# Editing a nanobody against the laminin G-like domain of CNTNAP2

The starting design is a 121-residue nanobody that sits on a mostly loop-built surface of a laminin G-like domain from human contactin-associated protein-like 2 (CNTNAP2).

Target sequence: NAASFPNPSSYLHFSTFQGETSADISFYFKTLTPWGVFLENMGKEDFIKLELKSATEVSFSFDVGNGPVEIVVRSPTPLNDDQWHRVTAERNVKQASLQVDRLPQQIRKAPTEGHTRLELYSQLFVGGAGGQQGFLGCIRSLRMNGVTLDLEERAKVTSGFISGC

Starting nanobody: DVQLVESGGGLVQPGGSLRLSCAASGFTSDLILMGWFRQAPGKEREFIGSIFITNGNKFYAVSEKGRFTISRDNSKNTLYLQMNSLRPEDTAVYYCAAYVLDSSDELKSYWGQGTLVTVSS

Structure prediction before any mutation:
């Protein structure tokens, strides 16, 4: 179950992510660019975002109202090598983590005080939310909190240039 | 069929310069992005830099720090890699890669055969 993102300003959208107290996100990506937004969902001031920040860095960031938290996994080799790479991101009220392929998992503990609920209201955007540097490449097997998103079906019914890989 | 053909590799002394070319042909749809990669013996493939065809924006691996410059000739769909201040650790096979949007709106990647660059005294 895969979608091709042939234009960095194109994206797929889904219902708002239901991840107020926990997130369990996994997917594979393949790209030739050293950047890309895999997914993003916004609220009033809250957000959750996964992206390729450079040829070697994947970032998981979110804000539950205490200010942004970012977790970065750095790869010793380029991730924009036209090969599939697996991303796993998790969050609960106590901590968040990010893993890419078999690289060491990175973990960030939650603050002991403050907000703990991720309050989102926009649609979930896969491949960015428009603009010039969303995502160019392929995403497959996107799972969010036990639900596999049907990328192939959504690509087939979304006007534009997104199709299988 | 889309083909990418690299040329310009060869033997060069440390501190020297070399210009590689990648000629793209055989596509019937839009060429979206072209880029350069390299692979030294026994090592993983490395990203060097890429260029968006639609707006000319360039992106370089941080490790190259201005020694390498990507350019292209729109009229011939040819990508160039100018390499300056070459070092023995730049010895590698250099590959061109491209994204092409085909007639069924599928984004496809293509790779050239590579051209060998050897930097030694």
């Amino acid at each position: 179950n895969a979608a091709s993102f042939p234009n960095p300003s194109s994206y797929l959208h889904f219902s708002t992510f239901q991840g107020e107290t926990s997130a369990d996100i996994s997917f594979y990506f393949k790209t030739l660019t050293p950047w890309g937004v895999f997914l993003e969902n916004m609220g009033k001031e809250d957000f959750i975002k996964l992206e390729l920040k450079s040829a070697t860095e994947v970032s998981f960031s979110f804000d539950v109202g205490n200010g942004p938290v970012e977790i970065v996994v750095r790869s010793p080799t380029p991730l924009n090598d036209d090969q599939w790479h697996r991303v796993t991101a998790e969050r609960n009220v106590k901590q968040a983590s990010l893993q890419v392929d078999r690289l060491p998992q990175q973990i960030r503990k939650a603050p002991t005080e403050g907000h703990t609920r991720l309050e989102l209201y926009s649609q979930l955007f896969v491949g960015g939310a428009g603009g010039q540097q969303g995502f160019l490449g392929c995403i497959r097997s996107l799972r969010m909190n036990g639900v596999t998103l049907d990328l192939e079906e959504r690509a087939k019914v979304t006007s534009g240039f997104i199709s299988g890989c | 069929d889309v083909q990418l053909v690299e040329s310009g590799g060869g033997l060069v002394q440390p501190g020297g310069s070399l210009r590689l070319s990648c000629a793209a042909s055989g596509f019937t749809s839009d060429l979206i992005l072209m880029g350069w990669f390299r692979q030294a013996p026994g090592k993983e493939r490395e990203f060097i830099g890429s260029i968006f065809i639609t707006n000319g924006n360039k992106f370089y691996a941080v490790s190259e720090k201005g020694r390498f410059t990507i350019s292209r000739d729109n009229s011939k769909n040819t990508l160039y890699l100018q390499m300056n201040s070459l070092r023995p650790e730049d010895t590698a096979v250099y590959y061109c890669a491209a994204y092409v949007l085909d007639s069924s709106d599928e984004l496809k990647s293509y790779w050239g055969q590579g051209t060998l660059v050897t930097v030694s005294s």

Every structure and binding effect here is computed, not measured. Numbering is sequential along each chain and follows no antibody scheme. Target residues are always labelled as such; all others are the nanobody's.

Target Leu32 is surrounded by framework residues Phe37 and Trp111 and CDR3 residues Ala97 and Tyr99. Target Leu136 meets all three CDRs, through Ile32, Leu33, Phe52, Tyr99 and Leu107. Phe47 and Phe59 lie against target Pro34, while Ser109 and Trp111 hydrogen-bond to target Asp82. Each step edits the parent, meaning the best design so far.

## Step 1: Leu101Phe

Leu101 in CDR3 rests against target Pro6. The phenylalanine variant is predicted to bind worse and is dropped. Its placement on the target is uncertain, so contacts cannot explain the loss; a rigid ring may fit less easily than leucine.

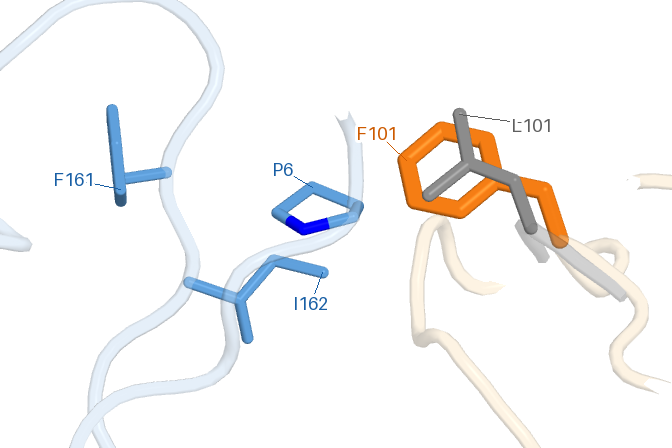
Leu101Phe with target Pro6, Phe161 and Ile162, showing the old side chain in gray, the new one in orange and target residues in blue. Here and below, any dashes link polar atoms that lie close in one sampled model; the text follows the consensus of the predictions, so the two can differ.

## Step 2: Ala98Trp + Ser109His

In CDR3, Ala98 grazes target Leu32 and Ser109 hydrogen-bonds to target Asp82. The pair brings a large predicted loss, and the parent stays. No reliable binding geometry emerges. Both edits add bulk, and either could crowd the base of the loop.

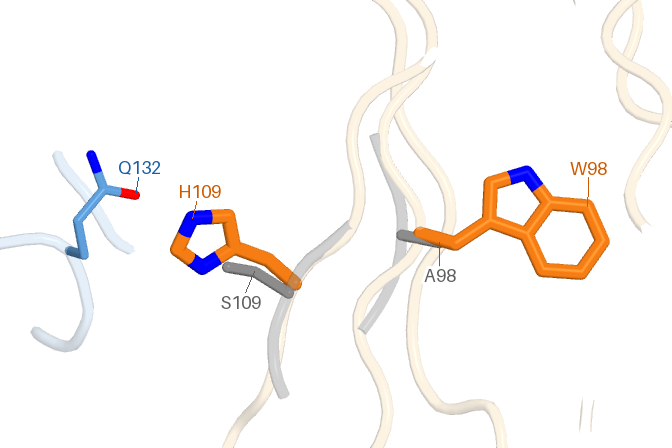
Ala98Trp + Ser109His, with target Gln132.

## Step 3: Ser50Tyr + Ala97Met

Ser50 in CDR2 just reaches target Pro34, and Ala97 lies against target Leu32. This variant ranks far lower and is discarded. It cannot be placed with confidence; perhaps one or both larger side chains take space that the target loop needs.

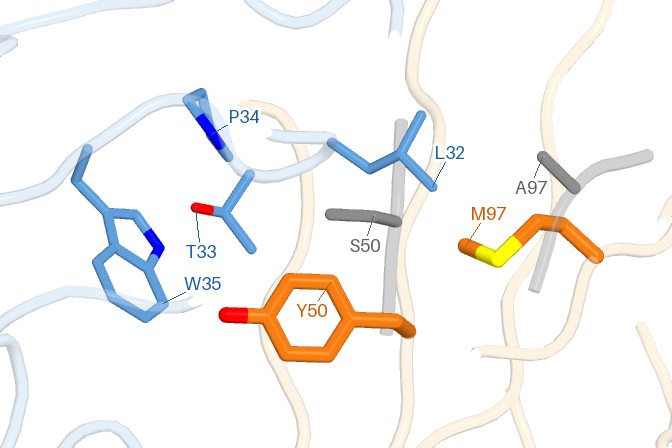
Ser50Tyr + Ala97Met, with target Leu32, Thr33, Pro34 and Trp35.

## Step 4: Ile32Trp

The nanobody's Ile32, in CDR1, touches target Leu136. Tryptophan here is predicted to diminish binding sharply, so isoleucine stays. The new contacts are uncertain, but an indole may be too large for the cluster around that leucine.

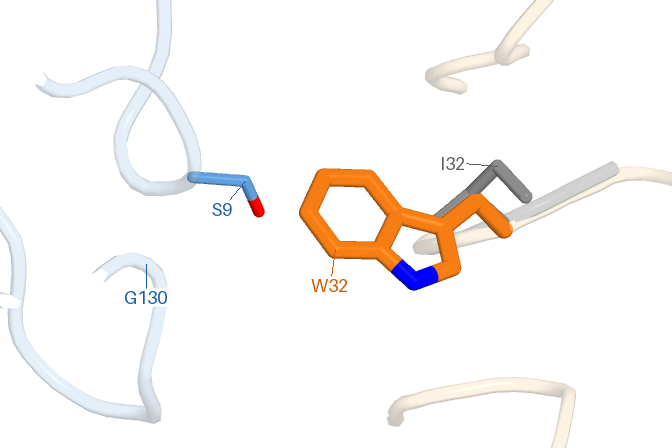
Ile32Trp, with target Ser9 and Gly130.

## Step 5: Thr54Ala + Asp105Gly

Thr54 in CDR2 has no lasting target contact, while Asp105 in CDR3 leans on target Phe161. Predicted binding is about unchanged, and the parent is kept. Ala54 also finds no steady partner, Gly105 only brushes target Pro6 and Ile162, and Phe59 loses its contact with target Gln133. Neither original side chain seems essential.

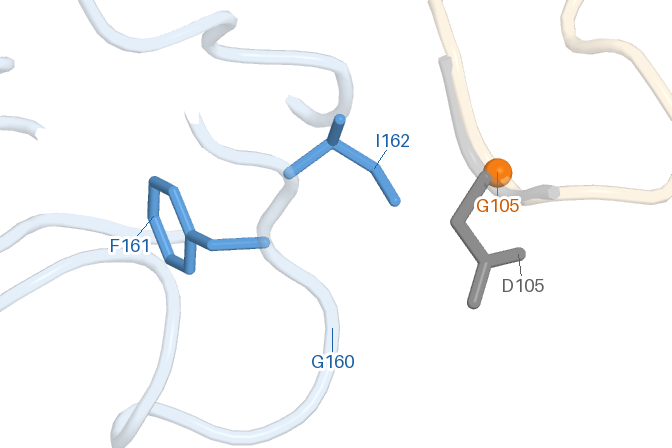
Asp105Gly, with target Gly160, Phe161 and Ile162.

## Step 6: Phe52Leu + Asp105Met

Phe52 in CDR2 contacts target Pro8 and Leu136, and Asp105 contacts target Phe161. Together the edits give a large predicted gain, and both carry forward.

Leu52 keeps target Pro8 and trades target Leu136 for target Trp35. Met105 lies against target Gly160 and Ile162, while Leu107 leaves target Pro6. The smaller leucine may settle better, or removing a charge beside nonpolar residues may help; this step cannot separate the two.

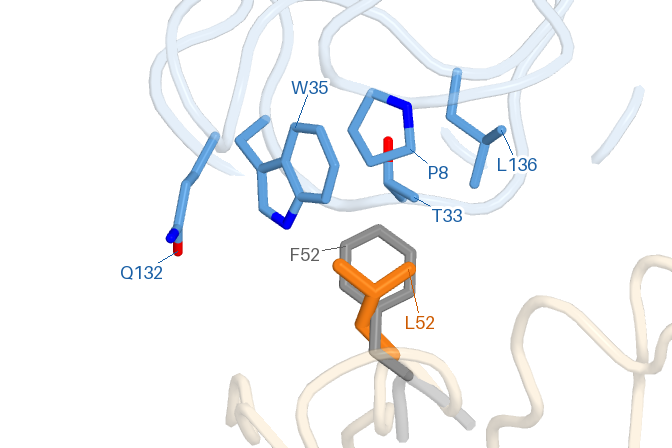
Phe52Leu, with target Pro8, Trp35 and Leu136.

## Step 7: Ala97Leu + Leu107Glu

Ala97 touches target Leu32, and Leu107 touches target Leu136. The edited design is predicted to bind far worse and is set aside. Its position on the target is unresolved. Crowding at 97 and a charge pushed into a hydrophobic patch at 107 are both plausible causes.

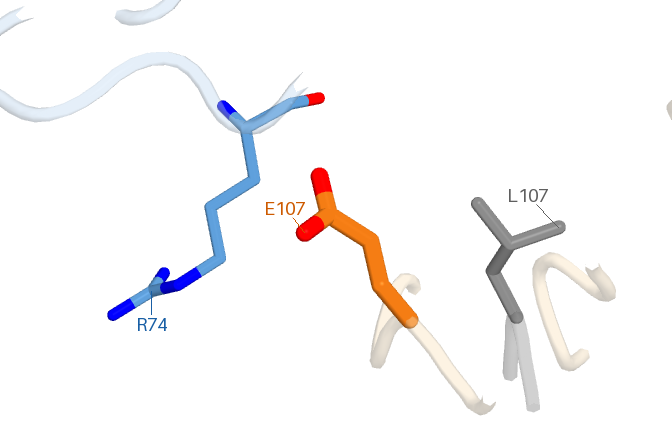
Leu107Glu, with target Arg74.

## Step 8: Phe59Trp

Phe59 in CDR2 spans target Pro34, Trp35 and Gln133. The variant ranks about level with the parent and is not adopted. Trp59 keeps these partners and adds a hydrogen bond to target Gln133. The larger ring apparently fits, though the bond may do little more than replace one to water.

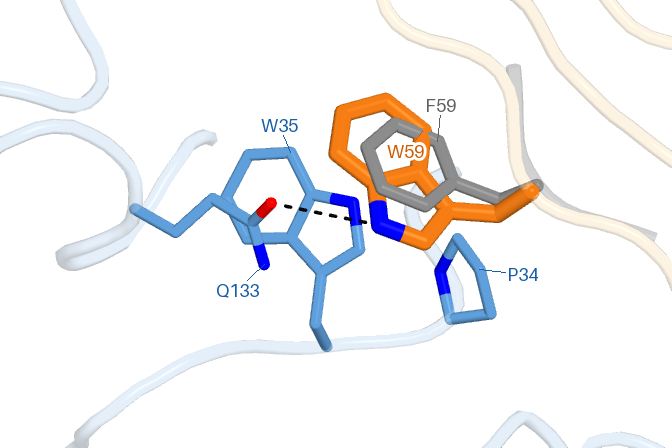
Phe59Trp, with target Pro34, Trp35 and Gln133.

## Step 9: Phe59Trp + Ser109Arg

The same ring edit beside target Pro34 and Trp35 now accompanies replacement of Ser109, which bonds to target Asp82. The result is a large predicted loss, leaving the parent in place. There is no dependable model of the complex, but Phe59Trp alone is neutral, which points to Arg109. Although its charge complements aspartate, arginine is probably too long for this site.

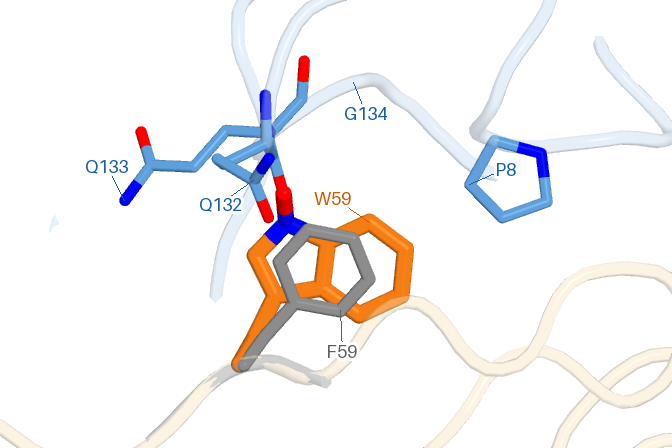
Phe59Trp, with target Pro8, Gln132, Gln133 and Gly134.

## Step 10: Asn57Lys + Glu106Arg

Asn57 in CDR2 skims target Gln132, and Glu106 in CDR3 rests on target Ile162. These edits are predicted to boost binding, making this the new parent.

Lys57 lightly touches target Gln133, and Arg106 extends across target Ile162 and Cys165. Leu107 regains target Pro6, while Leu52 loses target Pro8 and Trp111 loses its bond to target Asp82. Arginine's reach or the added positive charge may help, but neither edit is isolated.

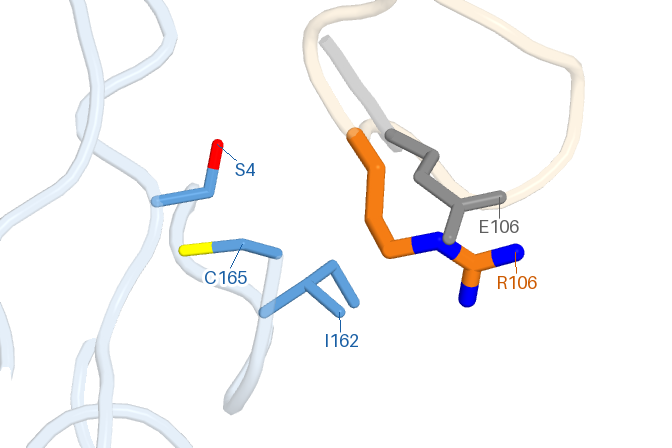
Glu106Arg, with target Ser4, Ile162 and Cys165.

## Step 11: Tyr99Leu + Ser109Lys

Tyr99 sits against target Thr31, Leu32 and Leu136, hydrogen-bonding to target Asp82 and the backbone of target Leu32. Ser109 also bonds to target Asp82. Replacing both ranks far lower, and neither edit is kept. The complex is too uncertain to read, although losing both hydroxyls could undo this polar network.

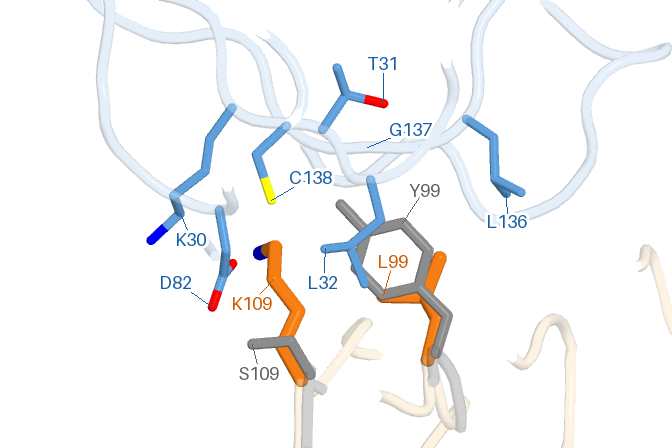
Tyr99Leu + Ser109Lys, with target Thr31, Leu32, Asp82 and Leu136.

## Step 12: Tyr99Phe + Arg106Gly

Tyr99 bonds to target Leu32 and Asp82, while Arg106 covers target Ile162 and Cys165. A predicted loss follows, so the parent stands.

Phe99 retains the ring's packing and adds target Gly137, but makes neither hydrogen bond. Gly106 scarcely reaches target Ser4 and Ile162. Among other shifts, Leu107 moves from target Leu136 to target Ser4, and Trp111 bonds again to target Asp82. The missing hydroxyl, the missing arginine or both could be responsible.

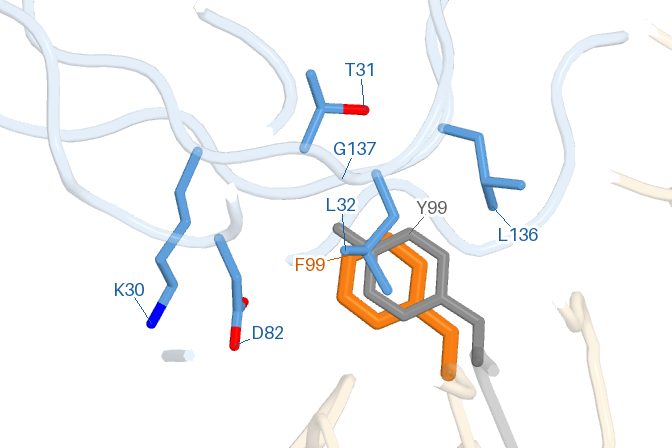
Tyr99Phe, with target Thr31, Leu32, Asp82, Leu136 and Gly137.

## Step 13: Lys108Arg

Lys108 in CDR3 makes no consistent contact with the target. Arginine leaves predicted binding much the same and is not retained. It too lacks a steady partner, which may explain the tie. Elsewhere, Leu52 regains target Pro8, and Arg106 exchanges target Ile162 for bonds to the backbone of target Gly164 and Cys165.

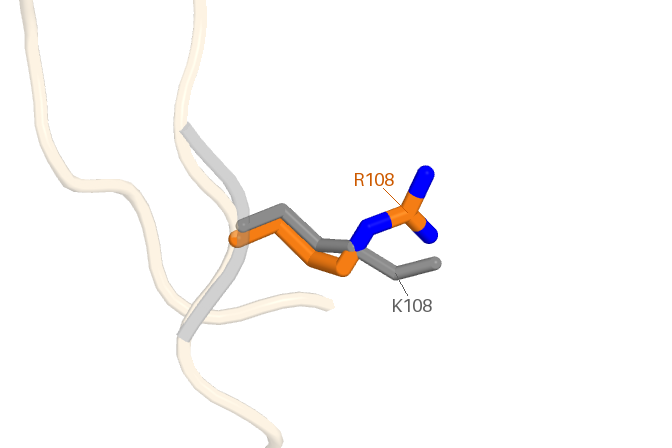
Lys108Arg, with no target residue close enough to draw.

## Step 14: Met105Gly

Met105 lies against target Ile162. With this side chain removed, the design is predicted to bind better and becomes the parent. Gly105 only grazes target Pro6 and Ile162, and Leu101 loses target Pro6, so contacts do not explain the gain. Glycine may let this version of CDR3 relax, although it shows no advantage over aspartate in step 5, alongside Thr54Ala.

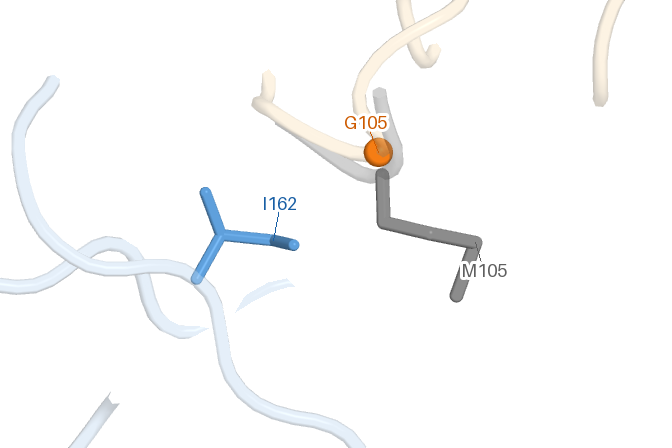
Met105Gly, with target Ile162.

## Step 15: Phe59Tyr + Ala98Val

Phe59 contacts target Pro34, Trp35 and Gln133, and Ala98 brushes target Leu32. The ranking hardly moves, and the parent remains. Tyr59 keeps target Pro34 and Trp35 and bonds to target Gln133, while Val98 stays in marginal contact. Lys57 loses its own bond to target Gln133 and Leu33 leaves target Leu136, so the changes may cancel.

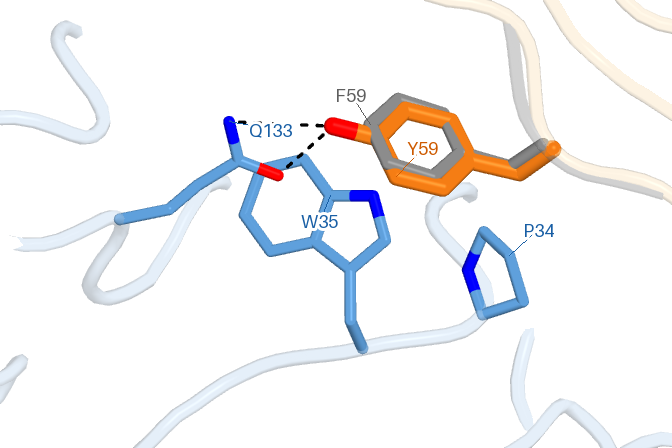
Phe59Tyr, with target Pro34, Trp35 and Gln133.

## Phe52Leu + Asn57Lys + Asp105Gly + Glu106Arg

The best design, from step 14, carries these four edits. It ranks far higher than the start, and its interface is predicted with confidence.

Final nanobody: DVQLVESGGGLVQPGGSLRLSCAASGFTSDLILMGWFRQAPGKEREFIGSILITNGKKFYAVSEKGRFTISRDNSKNTLYLQMNSLRPEDTAVYYCAAYVLDSSGRLKSYWGQGTLVTVSS

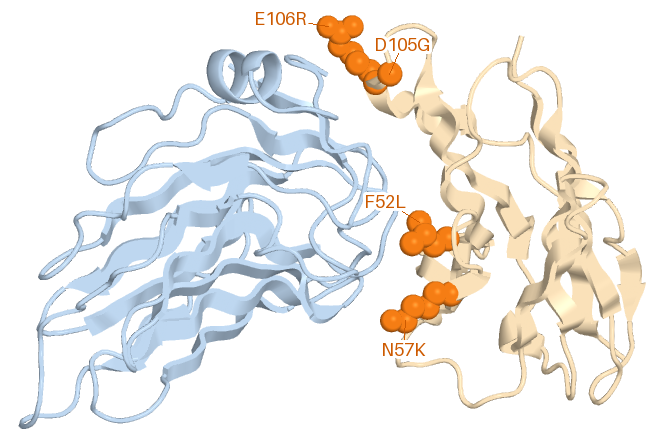
The whole final complex, with the target pale blue, the nanobody pale orange and side chains that differ from the start as orange spheres.

## What this target wants

The predictions favor close hydrophobic packing around target Leu32 and Leu136, supplied by Ile32, Leu33, Phe37, Ala97, Tyr99, Leu107 and Trp111. Aromatic rings at 47 and 59 cover target Pro34, with phenylalanine, tyrosine and tryptophan all apparently tolerated at 59. Tyrosine at 99 and a small serine at 109 provide hydrogen bonds to target Asp82.

Around this core, the favored combination is leucine at 52 against target Trp35, lysine at 57 bonding to target Gln133, glycine at 105, and arginine at 106 along target Ile162, Ser163 and Cys165.

The predictions disfavor extra bulk as tryptophan at 32, phenylalanine at 101 or arginine at 109. Enlarging Ala97, putting large rings at 50 or 98, charging Leu107 and removing the Tyr99 hydroxyl also look risky, though those edits are seen only in pairs.